Student: The site on this YokE-like PH domain-containing protein from Flavobacteriaceae mixes oily and aromatic side chains with charged ones. How can a nanobody cover the former without stranding the latter away from water?

Target: MEHIFEAFQNSFQPDEKAIFIANVKDEKNEEGDLMLTNKRMVFYPAKPKEIYDVLFINIDLIDTVTRTEKGLIVSSGDKKGTYEIEHLKEDFIQKLKGLNANIQLS

Starting nanobody: QVQLQESGGGLVQAGGSLRLSCAASGYTDNIFFTGWYRQAPGKEREFVAAININDYKLYADSVKGRFTISRDNAKNTVYLQMNSLKPEDTAVYYCAALSFETDSRIYWGQGTQVTVSS

Backbone model:
């Protein structure tokens, strides 16, 4: 929780707030924080090595969330994030659907 | 839309110093990281250094202790101070900016040549 907040606390818009934060693993088995705000989804690696390691997706641009055995895939056009989320998968999905009801679930 | 303009490249002897500048214009309020990549002939573009909006700094292992990244917010400009230059630092240096305007997007400059002679 503190890692992603420290990275982003000065970049929140005035009405932006964090709704979901979890430590997860991405498709490369790298640990990081997955955050959902009322504006965007962010993945921030625990040990970023370069600029490309950070992912931002505007909530309004997310089109699908696909359940997987260990977690989920969040897709926005050609962009996607694949995350292992243990028991928090359904909480994430419910909060995301509350922000964007048009998202397709699979 | 973000435009990035690099300057400060050139020819320098090994052991010397150069300072690169990357001036950003356009929609700069949503830039989260600004940094530098470099590409030598026949090699892949590689990460050098970056600074985020909170002054958190990243360096490639090959440049730690020799290069320093900094920012001047009044000028929307990021600097790369390159000290103790080596021939293997020879490359085209590209400024890159990660913006979160609508979603994550990386903008690139045109590049500036750095040549380190032995």
């Amino acid at each position: 929780m503190e890692h992603i907040f420290e990275a982003f606390q000065n970049s929140f818009q005035p009405d932006e707030k964090a709704i979901f934060i979890a430590n997860v693993k991405d498709e490369k088995n790298e640990e990081g924080d997955l955050m959902l705000t009322n504006k965007r989804m962010v993945f921030y690696p625990a040990k970023p090595k370069e600029i490309y390691d950070v992912l931002f997706i505007n909530i309004d641009l997310i089109d699908t969330v696909t359940r997987t055995e260990k977690g989920l895939i969040v897709s926005s056009g050609d962009k996607k994030g694949t995350y292992e989320i243990e028991h928090l998968k359904e909480d994430f999905i419910q909060k995301l659907k509350g922000l964007n009801a048009n998202i397709q679930l699979s | 839309q973000v435009q990035l303009q690099e300057s400060g490249g050139g020819l320098v002897q090994a052991g010397g110093s150069l300072r690169l500048s990357c001036a950003a214009s356009g929609y700069t309020d949503n830039i989260f990281f600004t940094g530098w990549y470099r590409q030598a002939p026949g090699k892949e573009r590689e990460f050098v250094a970056a600074i985020n909006i909170n002054d958190y700094k990243l360096y490639a292992d090959s440049v730690k202790g020799r290069f320093t990244i900094s920012r001047d917010n009044a000028k929307n400009t990021v600097y790369l101070q390159m000290n103790s230059l080596k021939p293997e630092d020879t490359a085209v240096y590209y400024c890159a900016a990660l913006s979160f305007e609508t979603d994550s997007r990386i903008y690139w400059g045109q590049g500036t040549q750095v040549t380190v002679s032995s």

Tutor: We can compare mutations against the baseline, the best design so far. Every structure and binding verdict here comes from computation rather than experiment. Numbering is sequential along each chain, not an antibody scheme. Mutated residues are always the nanobody's, and the partners they touch are the target's.

Student: The first trial changes CDR3: L to W at position 98 and S to G at 104. L98 packs against I51, V54 and F56, while S104 hydrogen-bonds with F56 and K79. How do you rate it?

Tutor: Very harmful, by prediction. No reliable complex emerges. Tryptophan may be too bulky for leucine's hydrophobic niche, though the mutations aren't separated.

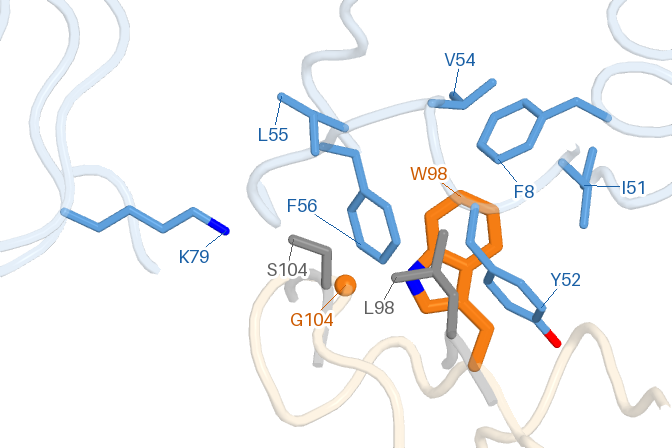
L to W at 98 and S to G at 104 near I51, V54 and F56, with old side chains gray, new ones orange and target residues blue. Only one of the repeated predictions is pictured each time, with dashes for its possible hydrogen bonds; a bond that most other predictions lack is treated as absent in the text.

Student: In CDR1, F32 rests on A7, F8, Y44 and F56, and T34 grazes I51. Do F to S at position 32 and T to G at 34 make a stronger partner?

Tutor: No, a far weaker one is predicted, with no dependable placement. Serine probably leaves that largely aromatic patch uncovered.

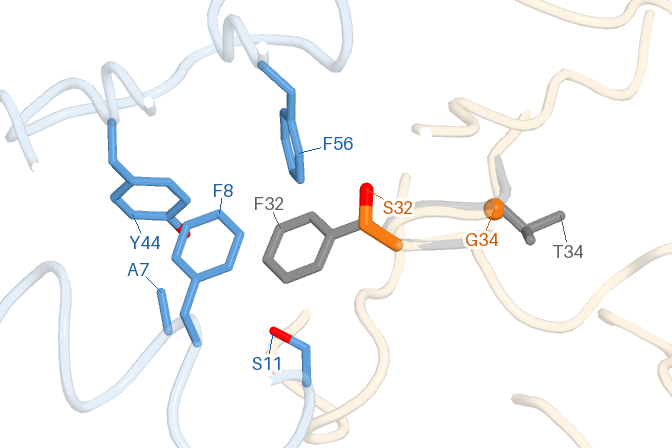
F to S at 32 and T to G at 34, overlaid on the baseline pose near F8, Y44 and F56.

Student: Take F to R at position 32, F to E at 100 and T to E at 102. Both phenylalanines touch F56, F100 also meets R40, and T102's backbone bonds to N58. Is binding improved or spoiled?

Tutor: Badly spoiled, in the prediction, and the pose is uncertain. Crowding charges around F56 may cost too much in lost hydration.

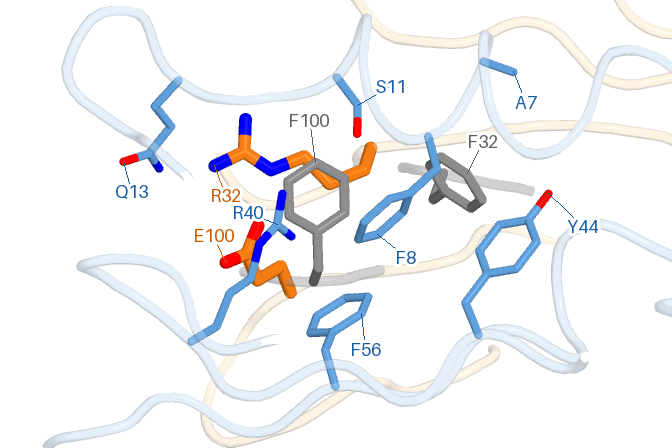
F to R at 32 and F to E at 100 near R40, Y44 and F56.

Student: Rate N to L at position 52, in CDR2, with I to F at 106, in CDR3. N52 brushes Y44, and I106 lies against the target's I51 and Y52.

Tutor: Strongly harmful, as modelled, with no credible arrangement. A rigid ring may fit poorly at 106, or leucine may remove a useful polar group.

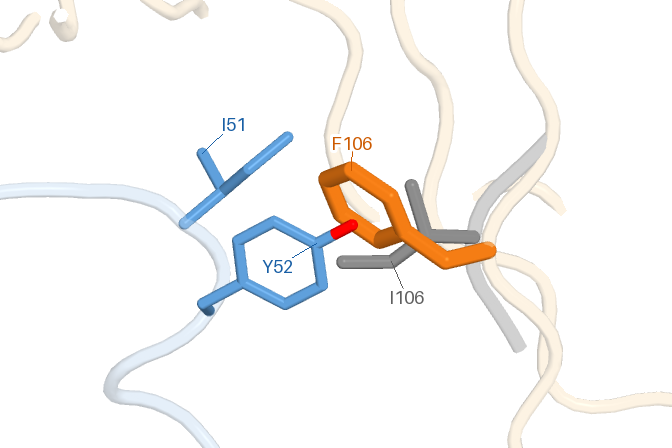
I to F at 106 beside I51 and Y52.

Student: What about T to R at position 34, N to R at 54 and L to K at 98? T34 skims I51, L98 sits on the hydrophobic patch, and N54 hydrogen-bonds to N10 and the backbone of E6 and A7. A stronger partner?

Tutor: A much weaker one is expected, and it finds no settled position. Lysine plausibly buries a charge, while arginine may overshoot asparagine's short-range bonds.

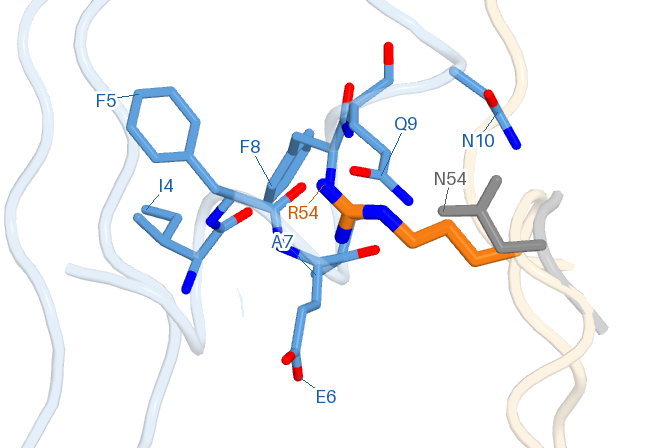
N to R at 54, overlaid on the baseline pose near E6, A7 and N10.

Student: Do F to I at position 32, F to Y at 100 and D to V at 103 help or hurt? The rings flank F56, while D103 touches L61 and forms a salt bridge with K79.

Tutor: They hurt predicted binding greatly, leaving no trustworthy pose. Isoleucine may cover the aromatic patch poorly, and valine offers polar neighbours no hydrogen bond.

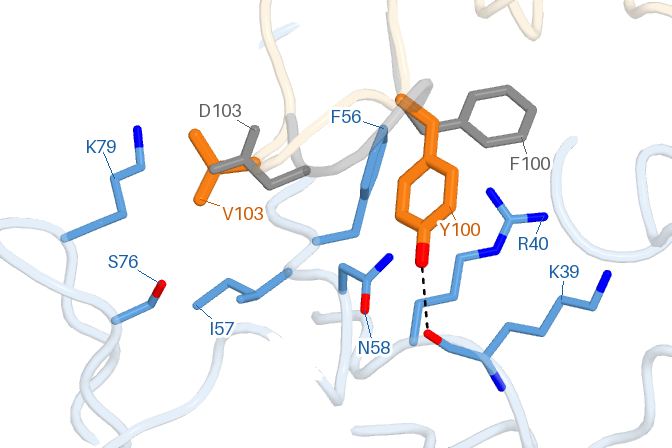
F to Y at 100 and D to V at 103 near R40, F56 and K79.

Student: Rate G to I at position 35 with N to R at 54. G35 barely reaches I51, and N54 bonds to the target's E6, A7 and N10.

Tutor: Very harmful, most likely, with no convincing complex predicted. Arginine at 54 again accompanies a loss, but there may also be no room for a side chain at 35.

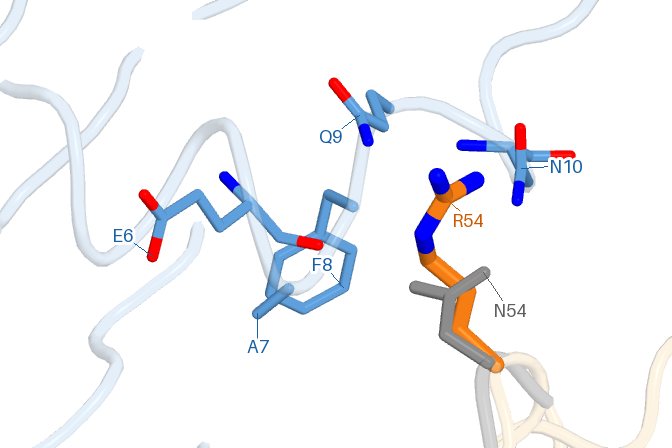
N to R at 54, superimposed on the baseline pose beside E6, A7 and N10.

Student: Do G to Q at position 35, F to R at 100 and I to H at 106 strengthen the pairing? G35 and I106 adjoin I51, and F100 leans on R40 and F56.

Tutor: No, the computed pairing is far weaker and its geometry unresolved. The new arginine might repel R40, and the others bring polar groups toward oily I51.

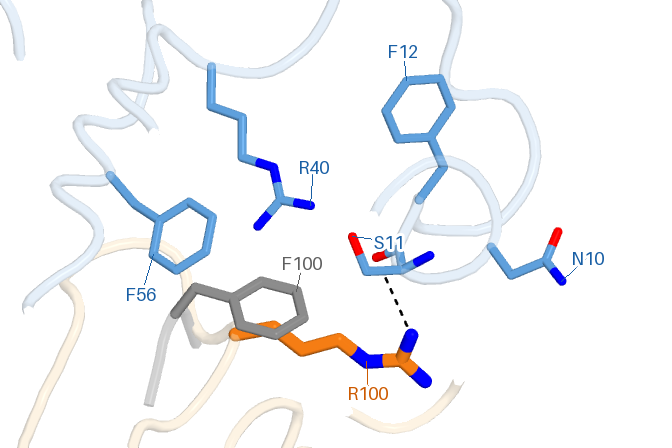
F to R at 100 near R40 and F56.

Student: Try F to W at position 32 and S to F at 104. Both original residues contact F56, the serine partly through its backbone. Better or worse?

Tutor: Far worse, by prediction, without a reliable fit. Larger rings may crowd F56 and push the chains apart.

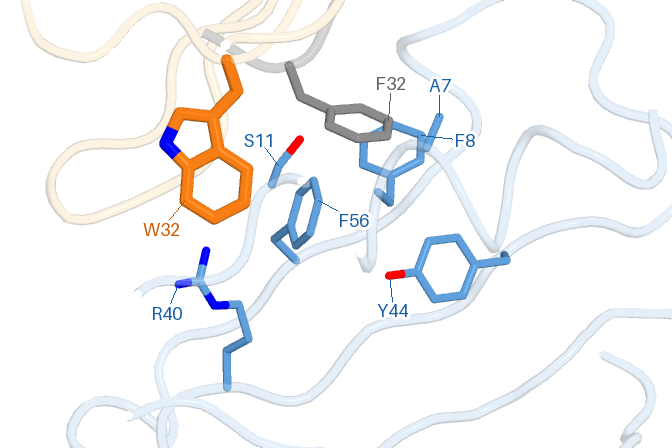
F to W at 32 near F8, Y44 and F56.

Student: Rate F to L at position 32 with Y to Q at 56. F32 spans the aromatic patch, and the nanobody's Y56 lightly touches Y44 and P48.

Tutor: Harmful, as predicted. L32 packs only on F56, and Q56 just grazes Y44. The nanobody's N52 gains a bond to Y44 and N54 packs on A7, but D103 loses its packing and S104 its backbone pairing with F56. Leucine probably fills less of the patch, perhaps shifting CDR3.

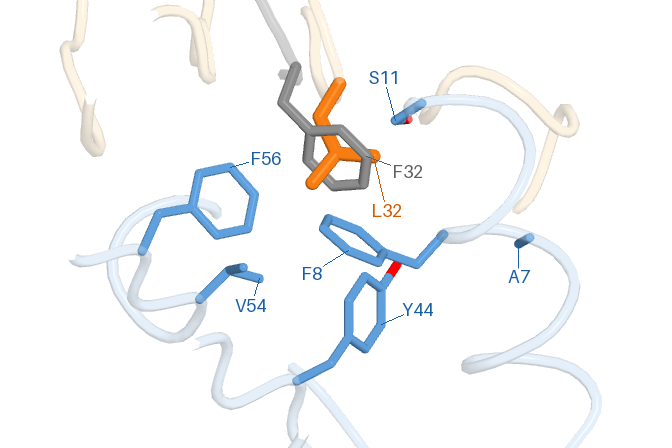
F to L at 32 near A7, F8, Y44 and F56.

Student: Would F to V at position 32, F to M at 33 and F to L at 100 give a stronger partner? F33 covers I51, and the other rings touch F56.

Tutor: No, a far weaker one is predicted, with no clear docking position. All remain hydrophobic, so shape presumably matters too.

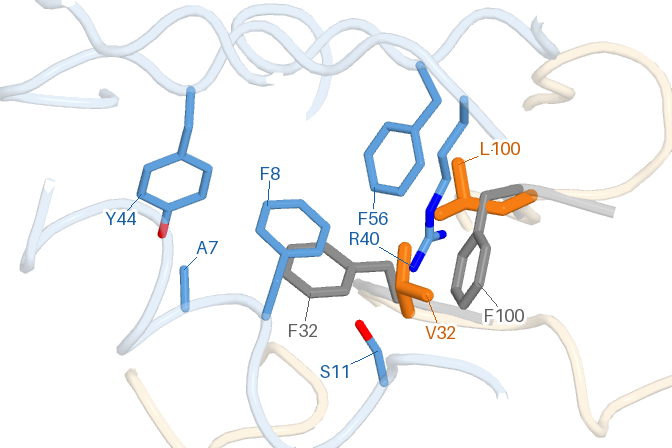
F to V at 32 and F to L at 100, overlaid on the baseline pose near R40, Y44 and F56.

Student: Do G to W at position 35, N to F at 52 and I to Y at 106 improve things? G35 and N52 hardly reach the target, while I106 meets I51 and Y52.

Tutor: They severely spoil modelled binding, and no pose is dependable. A light contact need not mean there is space for a ring.

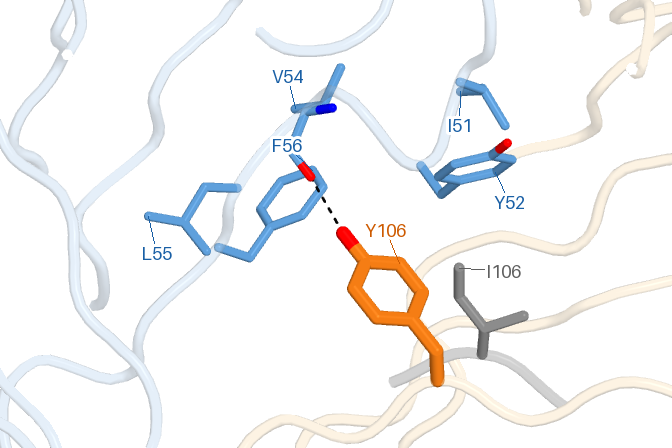
I to Y at 106 near I51 and Y52.

Student: Rate E to Y at position 101 with I to V at 106. E101 has no steady partner, and I106 packs on I51 and Y52.

Tutor: Beneficial, by prediction, so both enter the baseline. Y101 just brushes Q13, V106 keeps Y52, and the nanobody's framework Y37 gains packing on I51. Valine may let that region settle closer, or removing glutamate may ease repulsion from the target's E16.

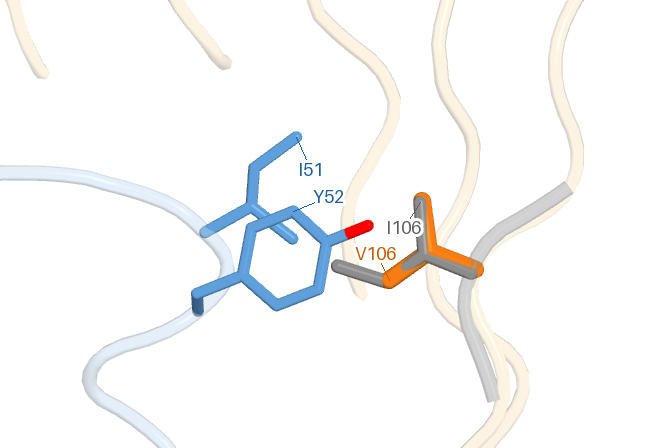
I to V at 106 beside I51 and Y52.

Student: On that baseline, do F to N at position 33 and I to R at 53 make a stronger partner? F33 rests on I51, and I53 skims A7 and S11.

Tutor: No, a much weaker one is expected, with no secure placement. Asparagine is probably a poor cover for I51.

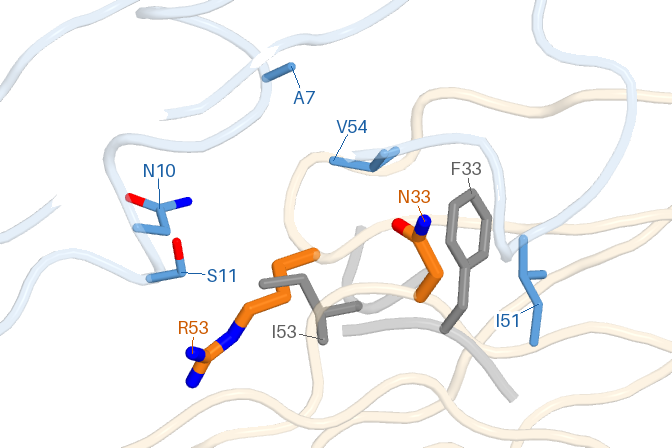
F to N at 33 and I to R at 53 near A7, S11 and I51.

Student: Next come I to F at position 53, F to M at 100 and V to Y at 106. I53 grazes A7 and S11, F100 contacts S11, R40 and F56, and V106 meets Y52. Improved or spoiled?

Tutor: Greatly spoiled, in the prediction. Yet F53 packs on N10 and S11, M100 keeps S11 and F56 with a backbone bond to R40, and Y106 touches I51 and Y52. N54 loses its bond to A7, but the contacts hardly explain so large a drop.

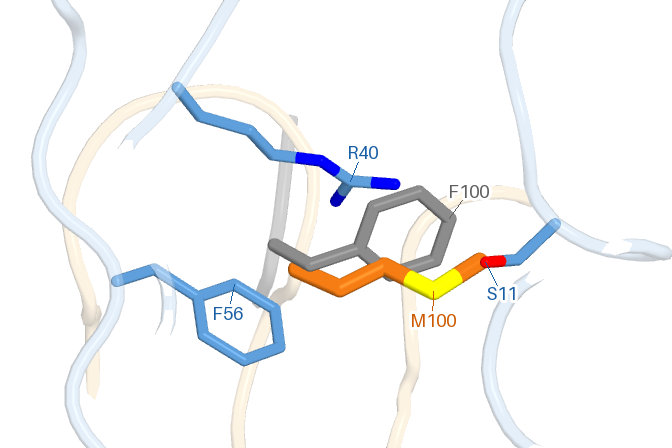
F to M at 100 near S11, R40 and F56.

Student: Rate F to G at position 100 with D to N at 103. F100 packs on S11, R40 and F56, while D103 now only brushes F56, L61 and K79.

Tutor: Beneficial, as computed, and both carry forward. G100's backbone bonds to R40. N103 packs on I57 and K79 and hydrogen-bonds to S76 and the N58 backbone. F32 gains S11 and V106 gains I51, though the nanobody's A50 loses I51. Glycine may let the loop reshape, while asparagine can donate hydrogen bonds that aspartate cannot.

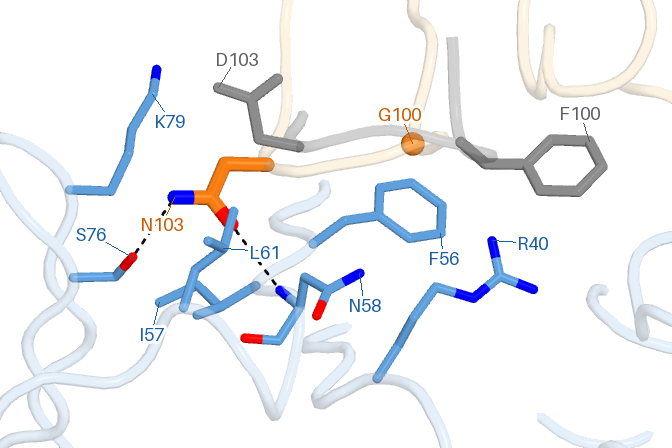
F to G at 100 and D to N at 103 near R40, N58, S76 and K79.

Student: Do I to L at position 53, T to N at 102 and S to G at 104 strengthen binding? I53 now packs on N10 and S11, T102 grazes F56, N58 and L61, and S104 bonds with F56 and K79.

Tutor: Yes, a stronger partner is predicted, and it becomes the baseline. L53 keeps S11, N102 brushes N58, and G104 retains the backbone pairing with F56. Some packing on V54, K79 and I51 goes, but Y101 gains bonds to E16 and the backbone of S11 and Q13. Added flexibility may help seat that tyrosine. Glycine at 104 also appeared in the first trial, which makes tryptophan the likelier culprit there.

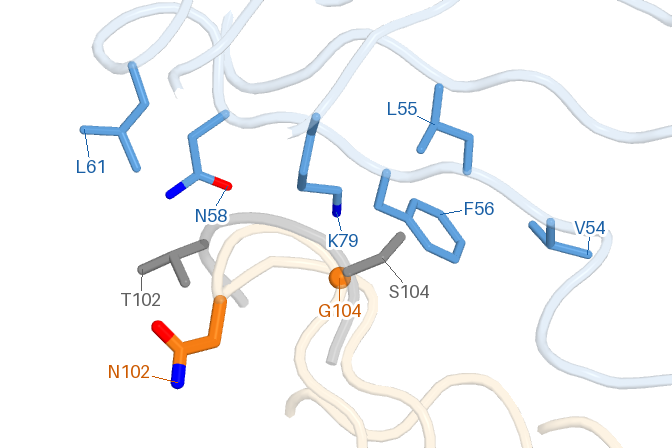
S to G at 104 and T to N at 102 near F56, N58 and K79.

Student: Which design is best overall?

Tutor: That one, with a confidently modelled interface and predicted binding far better than the start.

Final nanobody: QVQLQESGGGLVQAGGSLRLSCAASGYTDNIFFTGWYRQAPGKEREFVAAINLNDYKLYADSVKGRFTISRDNAKNTVYLQMNSLKPEDTAVYYCAALSGYNNGRVYWGQGTQVTVSS

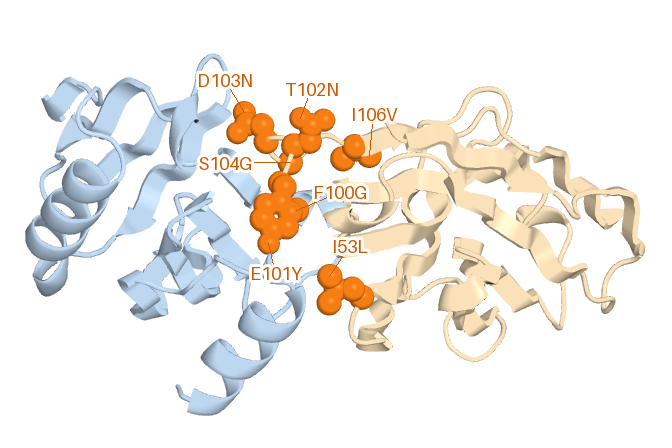
The final complex, with the target pale blue, the nanobody pale orange and side chains that differ from the start as orange spheres.

Student: So what does this target want?

Tutor: The predictions favor a fitted hydrophobic centre: the nanobody's F32 against Y44 and F56, F33 against I51 and V54, and L98 against I51 and F56. Framework residues Y37, F47 and W108, never varied, cover the target's stretch from K49 to Y52, while N54 bonds to the A7 backbone.

In CDR3 they favor glycines at 100 and 104 bonding through their backbones to R40 and F56, tyrosine at 101 reaching Q13, E16 and R40, asparagine at 103 for N58 and S76, and compact valine at 106 against Y52.

They disfavor replacing F32, F33 or L98, enlarging G35, arginine at 54, rings at 106 and charges near the hydrophobic centre. Since every trial combines mutations, these preferences remain inferences from combinations.